The starting design was an 82-residue minibinder that sat strand against strand on its target, a glycan binding protein Y3-like domain-containing protein from leotiomyceta. Every structure and outcome here was computed, and none came from an experiment.

The target sequence: MKTTTILATLAVVLGASIDGVTATCFRSGDIFQDKGNARWHVERACKGYDNQQGFFQGTFAAGESKYTCVQGSTTQKYDITVRNENTNAAIDLNDDDCVLRLHNEINGCDHGGDSTVSGWRFIVDPNNGIC

The starting binder: QDEAERRRLARELRAVLRRLAGTAQIFRFEVERGGRRVAFMMSQRDLLELLSEDTLAFLNEDYSVDVFREMLRQARRALRAQ

Structure prediction before any mutation:
Amino acid sequence: MKTTTILATLAVVLGASIDGVTATCFRSGDIFQDKGNARWHVERACKGYDNQQGFFQGTFAAGESKYTCVQGSTTQKYDITVRNENTNAAIDLNDDDCVLRLHNEINGCDHGGDSTVSGWRFIVDPNNGIC
Amino acid sequence: QDEAERRRLARELRAVLRRLAGTAQIFRFEVERGGRRVAFMMSQRDLLELLSEDTLAFLNEDYSVDVFREMLRQARRALRAQ
């Protein structure tokens, strides 16, 4: 579990009107052992694989959060969450946007990240252990 | 939980997984954890490592007999398709 709290949101408030995108990296916890592997799993979760629909592919109901645990290695797992932040409408998540946004939580954040962008929340959180 | 049955199924699962041609196969299964449905995804490679005798004892209660049966069903389906 990451110890970073909402308190980091202060940076957001920043009052400075930072528009639309808040990228927040976790500041503690596991560091990705293999970012390539994490990105590989994200691509499949967003776009599907072996004729199976990807876990995050398709429509999210209003306010719906989808969570999955992905085994990244024998000692590291990824806790991955996507939420439709619009509580009034079901919205389809575009596959390429899913990949781009979850990849950003990996590429930009050694400990993983939790960002809200364009009405969606994207979390990739590497943690020690087995799903 | 029937630990003996879990070990038997794990051994059978390992045998099937070793016969698959590639290591890119992804297995997805769901369990109930803390009142929530949780989906787990594992590559063939990682599953083989987790099912070794050295690591099997570390699998938690979410890896019930039913979960092993589902993994085995998926692995057998994959083997038939190659």
């Amino acid at each position: 579990m990451k110890t970073t709290t909402i308190l980091a949101t202060l940076a957001v408030v920043l009052g400075a009107s930072i528009d639309g995108v808040t990228a927040t990296c976790f500041r503690s916890g596991d560091i990705f052992q293999d970012k390539g592997n994490a990105r590989w799993h994200v691509e499949r979760a967003c776009k599907g694989y072996d004729n199976q629909q990807g876990f995050f592919q398709g429509t999210f109901a209003a306010g719906e959060s989808k969570y999955t645990c992905v085994q990244g290695s024998t000692t590291q797992k990824y806790d991955i969450t996507v939420r439709n932040e619009n509580t009034n409408a079901a919205i389809d998540l575009n596959d390429d946007d899913c990949v781009l946004r979850l990849h950003n939580e990996i590429n930009g954040c050694d400990h993983g990240g939790d960002s809200t962008v364009s009405g969606w929340r994207f979390i990739v959180d590497p943690n020690n252990g087995i799903c | 939980q029937d630990e003996a049955e879990r070990r038997r199924l794990a051994r059978e699962l390992r045998a099937v997984l070793r016969r698959l041609a590639g290591t890119a196969q992804i297995f997805r299964f769901e369990v109930e954890r803390g009142g929530r449905r949780v989906a787990f995804m594992m590559s063939q490679r990682d599953l083989l490592e987790l099912l070794s005798e050295d690591t099997l004892a570390f699998l938690n209660e979410d890896y019930s007999v039913d979960v092993f049966r589902e993994m085995l069903r998926q692995a057998r389906r994959a083997l038939r398709a190659q």

On the binder's second strand, Ala39 and Met41 made backbone hydrogen bonds to the target strand running from Tyr67 to Gln71. From its first strand, Ile26 rested against the target's Trp40, Arg44 and Tyr49. Further along the binder, Leu50, Leu59 and Tyr63 covered a target patch that included Thr74, Ile130 and Cys131. Each variant was built on the best design so far, the template, and compared with it.

The first variant, I26D/A39N/Y63V, changed the binder's Ile26, its Ala39 against target Phe55, and its Tyr63 against target Cys131. For binding, the combination was predicted to be detrimental. No reliable pose emerged. Putting a charge against the target's aromatic Trp40 and Tyr49 may have been costly, but no single mutation could be blamed.

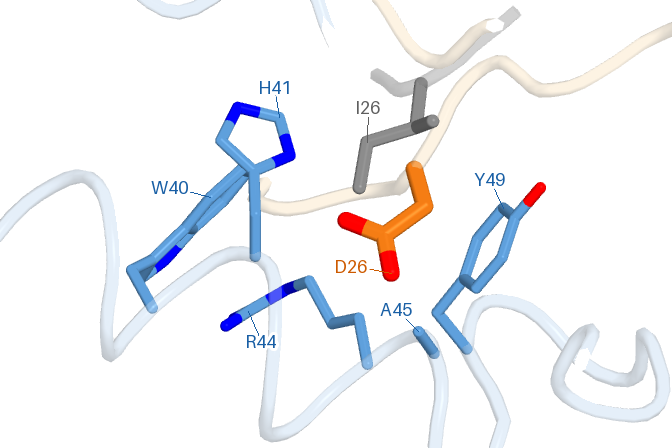
I26D laid onto the template's pose near target Trp40, Arg44 and Tyr49, with the old side chain gray, the new one orange and target residues blue. The close-ups each come from a single predicted structure, whose polar contacts are dashed; the discussion ignores those that don't recur across predictions.

Next, I26L/R36H/Y63R altered the same isoleucine and tyrosine, plus the binder's Arg36, a second-strand residue that grazed target Tyr67. With these swapped in, the design ended up a weaker binder in the prediction. Its placement was uncertain, so contacts offered no explanation.

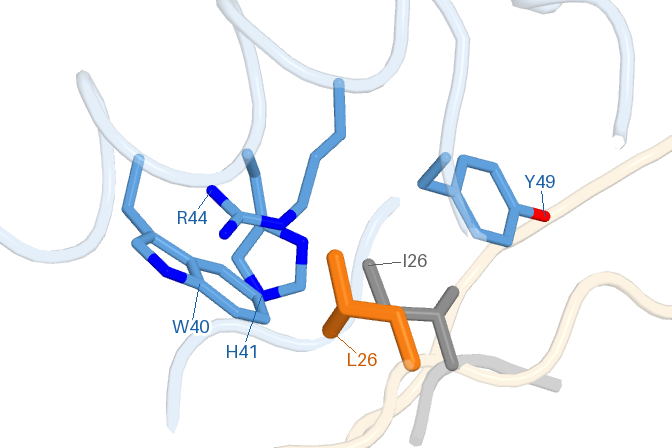
I26L laid onto the template's pose, beside target Trp40, His41, Arg44 and Tyr49.

In F40S/L50Q/Y63F, the binder's Tyr63 changed along with Phe40, which lay on target Cys69 and Cys131, and second-helix Leu50, which met target Gln71, Thr74 and Ile130. With all three present, the binder's hold was expected to loosen. The complex could not be modelled with confidence, though trading two hydrophobic side chains for polar ones plausibly cost packing.

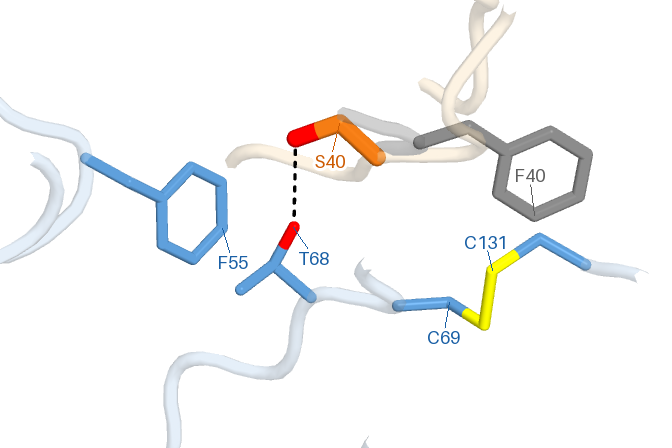
F40S among target Phe55, Thr68, Cys69 and Cys131.

N60M replaced a third-helix asparagine that only brushed target Cys131. After this mutation, the complex was predicted to form less readily. There was no dependable pose, and so faint an original contact did not explain the loss.

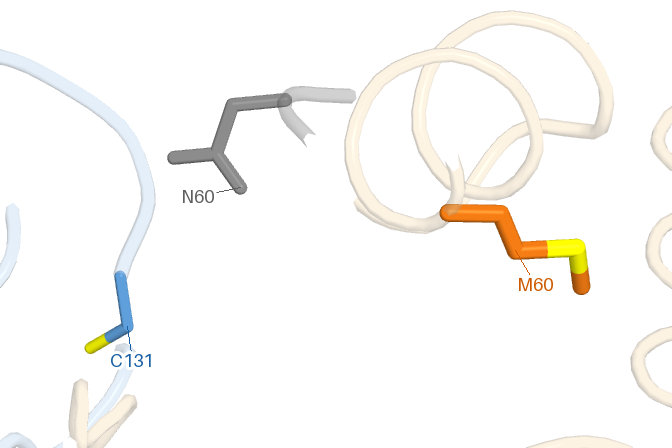
N60M laid onto the template's pose, next to target Cys131.

Y63F alone removed the hydroxyl from the binder's loop tyrosine, which leaned on target Cys131. The computed effect on binding was detrimental. Although the new contacts could not be established, the result suggested that the hydroxyl mattered and an aromatic ring was not enough.

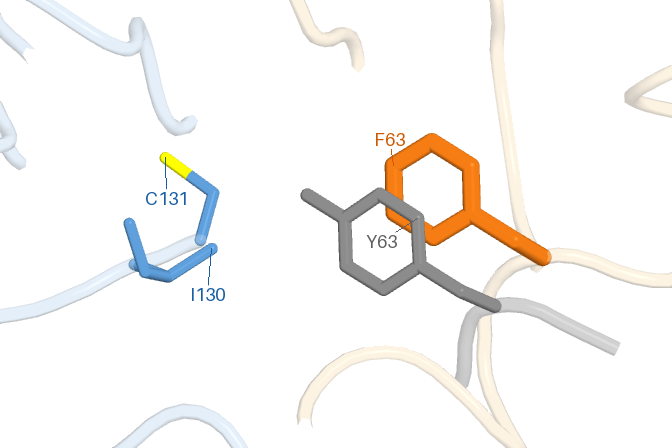
Y63F beside target Ile130 and Cys131.

R28F/A39T changed the binder's Arg28, which hydrogen-bonded from the first strand to the backbone of target Gln53, and its Ala39, on target Phe55. Swapping in the pair gave a weaker predicted binder, with no trustworthy pose. Phenylalanine's side chain cannot make that hydrogen bond, but the two mutations were not tested separately.

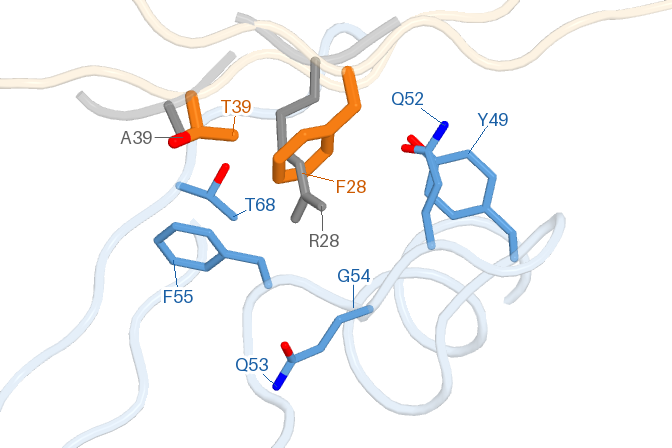
A39T and R28F with target Tyr49, Gln53, Phe55 and Thr68.

L50S put serine in place of the binder leucine that touched target Gln71, Thr74 and Ile130. With serine there, the modelled hold loosened. The binder's position was unresolved, but a short polar side chain probably could not cover the nonpolar surface that leucine had.

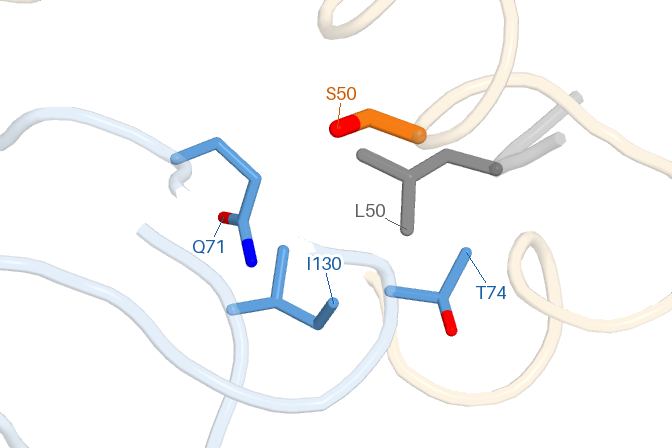
L50S facing target Gln71, Thr74 and Ile130.

F40V replaced the phenylalanine in the middle of the binder's pairing strand, over target Cys69 and Cys131. Once the binder underwent this change, the complex was predicted to form far more readily, and the variant became the template. The new valine touched only target Cys131, so added packing at this position was not the cause. Valine favors strands, and its smaller size may have let the two backbones settle together.

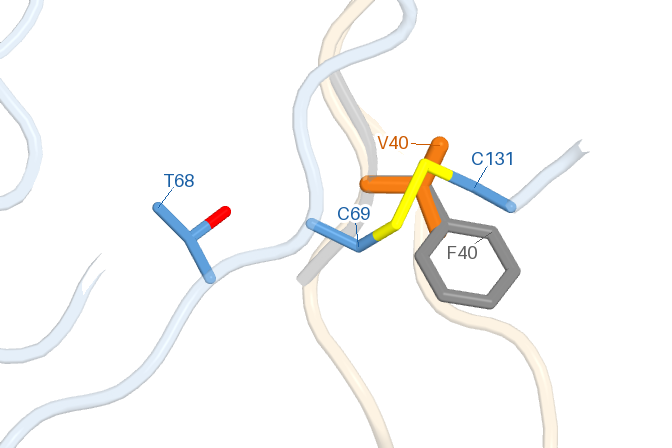
F40V opposite target Thr68, Cys69 and Cys131.

On that template, A24P/I26L changed the binder's loop residue Ala24, just within reach of target Trp40, and its Ile26, which packed against target Trp40, Arg44 and Tyr49 and made a backbone hydrogen bond to the last. For predicted binding the pair was neutral, and it was not kept. Proline made no lasting contact, while leucine retained only the packing on target Arg44 and Tyr49, which apparently sufficed.

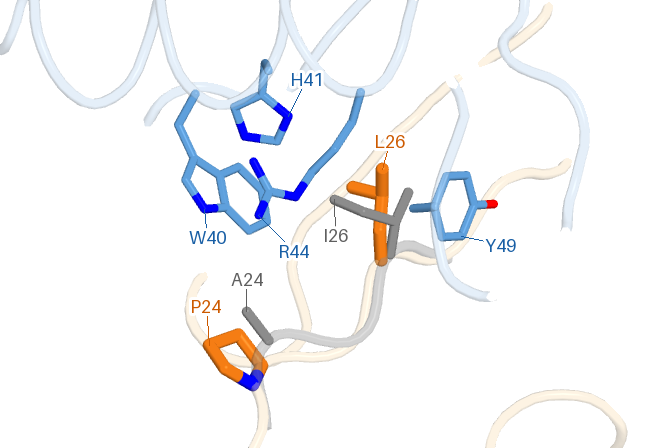
I26L and A24P near target Trp40, His41, Arg44 and Tyr49.

I26L/V31E/Y63F combined the same isoleucine mutation with changes to the binder's first-strand Val31, which skimmed target Cys131, and its Tyr63, which rested on that cysteine. With these swapped in, the design came out a far weaker predicted binder. Leucine again lost target Trp40, glutamate hardly reached target Cys131, and phenylalanine shifted to target Ile130. Since I26L had just been tolerated, suspicion fell on the missing hydroxyl, the new charge in place of a hydrophobic strand residue, or both.

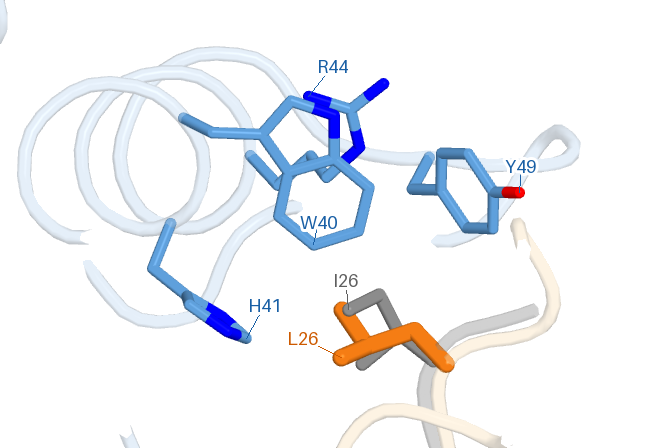
I26L with target Trp40, His41, Arg44 and Tyr49.

F27L/R45E involved the binder's first-strand Phe27, which had no stable target contact, and its second-helix Arg45, which lightly touched target Asn37 and Gly72. With both mutations present, the hold was predicted to loosen. Neither new residue engaged the target steadily. The contacts explained little, and an effect on the binder's own fold was possible.

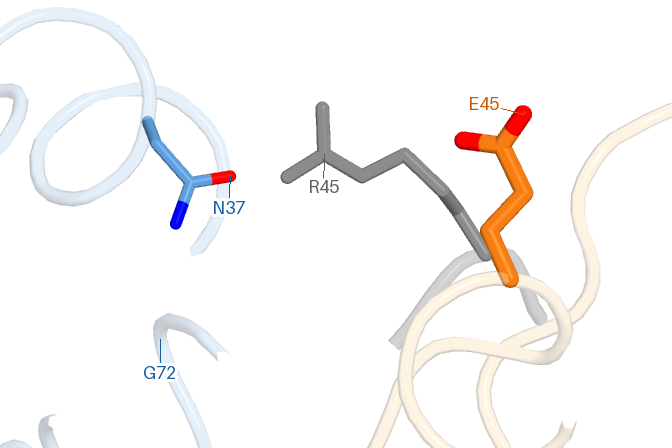
R45E near target Asn37 and Gly72.

A39T/D62R changed the binder's Ala39, which touched target Phe55 and bonded through its backbone to target Thr68 and Cys69, and its third-helix Asp62, which had no persistent contact. The complex was then expected to form more readily, and both mutations joined the template. Threonine preserved alanine's contacts, while arginine packed against target Ile130 and Cys131 and hydrogen-bonded to the backbone of the former. A long, positive side chain plausibly suited this end of the target chain better than aspartate, although neither mutation was isolated.

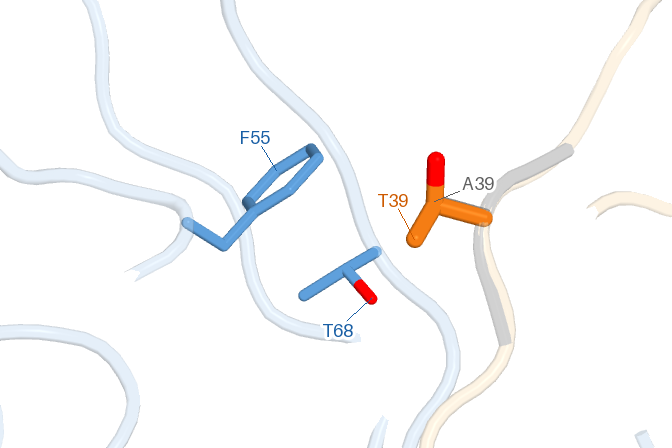
A39T beside target Phe55 and Thr68.

A24P was then tried alone, replacing a binder alanine that by now lay against target Trp40. Its computed effect on binding was neutral, leaving the template unchanged. Proline gave up that contact, while the binder's Glu49 gained one with target Thr74. The alanine's packing therefore seemed dispensable.

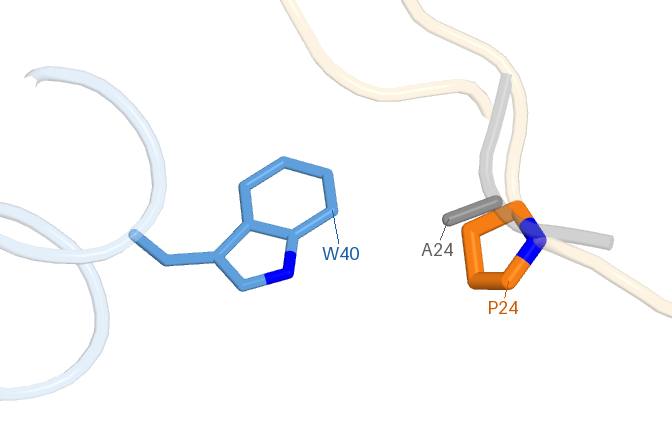
A24P next to target Trp40.

In A24P/D46T/F58R, that mutation came with changes to the binder's second-helix Asp46, on target Ser73, and third-helix Phe58, on target Ile130. Swapping in all three produced a stronger predicted binder, which became the template. Proline grazed target Asp50, threonine reached target Gln71 as well as Ser73, and arginine stayed on target Ile130. Elsewhere, binder Tyr63 gained target Ile130, binder Arg28 lost its bond to target Gln53, and binder Leu50 left target Gln71. Threonine's wider packing may have helped, as may a more polar residue at position 58, but the credit could not be divided.

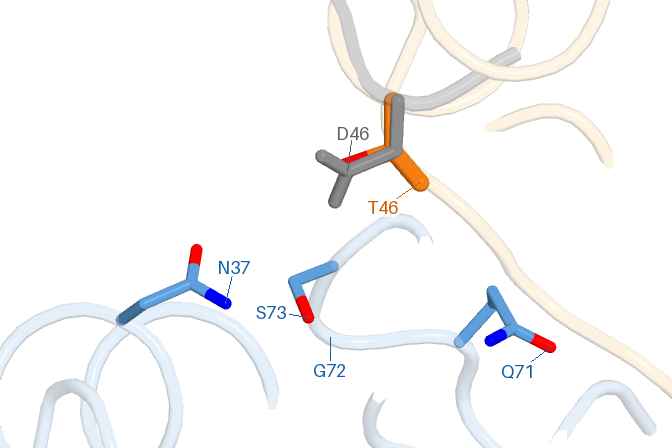
D46T among target Asn37, Gln71, Gly72 and Ser73.

Q25E replaced a binder loop glutamine that lay against target Trp40 and Asp50 and hydrogen-bonded to target Arg44 and Asp50. With glutamate present, the modelled hold stayed about the same, and the mutation was not retained. Glutamate kept the packing and formed a salt bridge with target Arg44, but also sat near the negative target Asp50, to which binder Ile26 gained a backbone hydrogen bond. Attraction and repulsion may have cancelled.

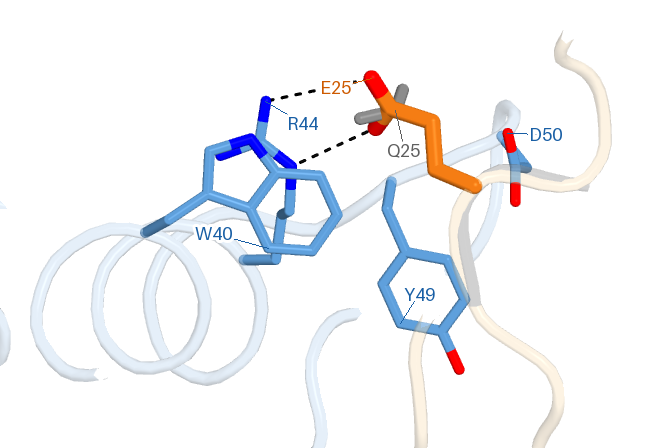
Q25E with target Trp40, Arg44, Tyr49 and Asp50.

M41W/L50N/R58Y altered the binder's Met41, on target Phe55, Thr68 and Val70, its Leu50, on target Thr74 and Ile130, and its Arg58, also on target Ile130. After these changes, the complex was predicted to form less readily. Tryptophan kept methionine's contacts and added packing on target Tyr49 and a hydrogen bond to target Thr68. However, asparagine lost target Ile130, and tyrosine scarcely reached it. Uncovering that isoleucine was a plausible cost, consistent with L50S, though tryptophan's bulk could also have contributed.

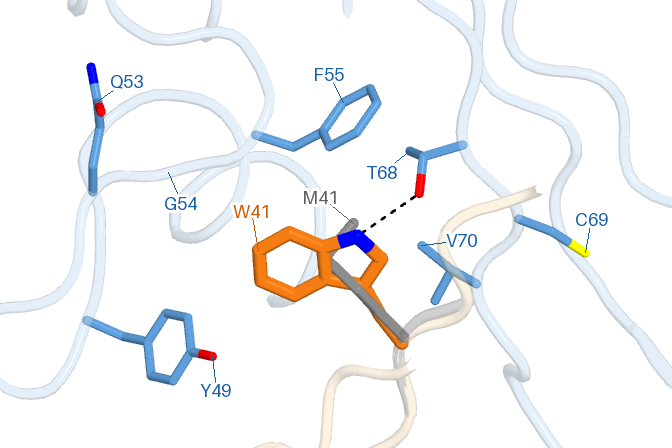
M41W among target Tyr49, Phe55, Thr68 and Val70.

I26Y placed a ring where the binder's isoleucine met target Trp40, His41, Arg44 and Tyr49. For binding it was predicted to be neutral, so the template stood. Tyrosine kept those partners and hydrogen-bonded to target His41. Binder Arg28 regained its bond to target Gln53, while binder Tyr63 lost target Ile130. The site appeared to accept a larger side chain without rewarding it.

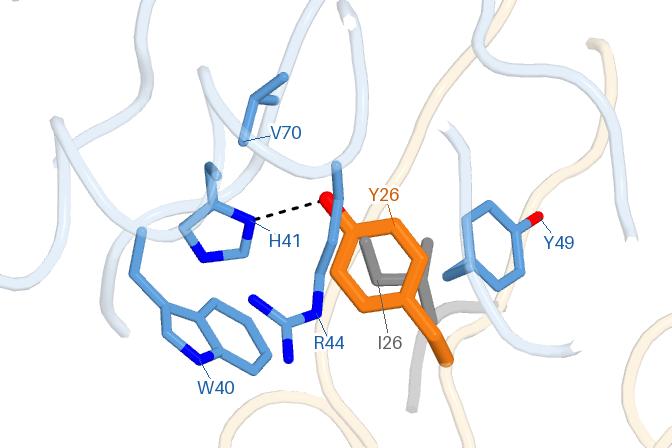
I26Y against target Trp40, His41, Arg44, Tyr49 and Val70.

M41I changed the binder methionine that covered target Phe55, Thr68 and Val70. With isoleucine swapped in, the design was expected to bind much like the template, and it was not carried forward. The contact with target Phe55 disappeared, and binder Arg28 recovered its bond to target Gln53. The remaining packing and the intact backbone pairing with target Cys69 and Gln71 were probably enough.

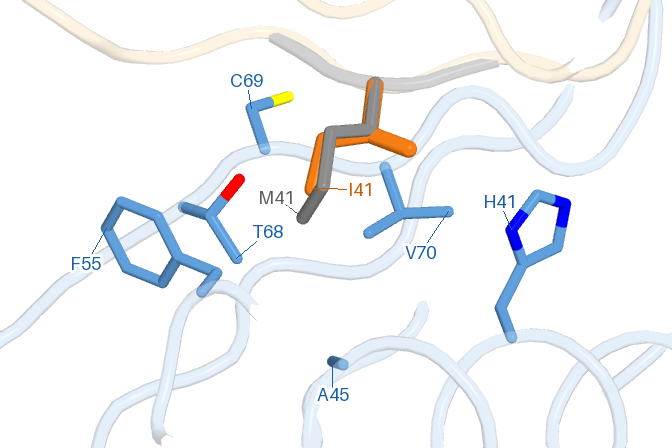
M41I near target Phe55, Thr68, Cys69 and Val70.

The best design overall carried A24P/A39T/F40V/D46T/F58R/D62R. It ranked far above the start in predicted binding, and its interface was modelled with confidence.

Its sequence: QDEAERRRLARELRAVLRRLAGTPQIFRFEVERGGRRVTVMMSQRTLLELLSEDTLARLNERYSVDVFREMLRQARRALRAQ

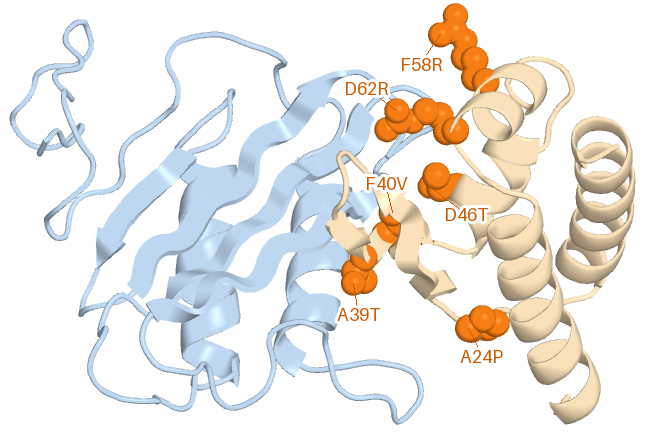
The whole final complex, with the target pale blue, the binder pale orange and the side chains that differ from the start as orange spheres.

So what did this target want? The predictions favored a binder strand paired with target Cys69 and Gln71 through the backbones of positions 39 and 41. Between them, compact valine at 40 did far better than phenylalanine. Threonine fitted at binder position 39, and either methionine or isoleucine served as the hydrophobic side chain at 41. Against the target's Trp40, Arg44 and Tyr49 patch, binder position 26 accepted isoleucine, leucine or tyrosine, while glutamate at 25 offered no advantage over glutamine.

The predictions also favored keeping target Ile130 and Cys131 covered, using the binder's hydrophobic Leu50 and its Tyr63 with the hydroxyl intact. Binder Arg58 and Arg62 on that patch, and Thr46 against target Gln71 and Ser73, belonged to favorable combinations but were never tested alone. The changes to avoid were a polar residue at binder position 50, phenylalanine at 40 or 63, and methionine at 60. Acidic residues at binder positions 26, 31 and 45 also deserved caution, though that evidence came only from combined mutations.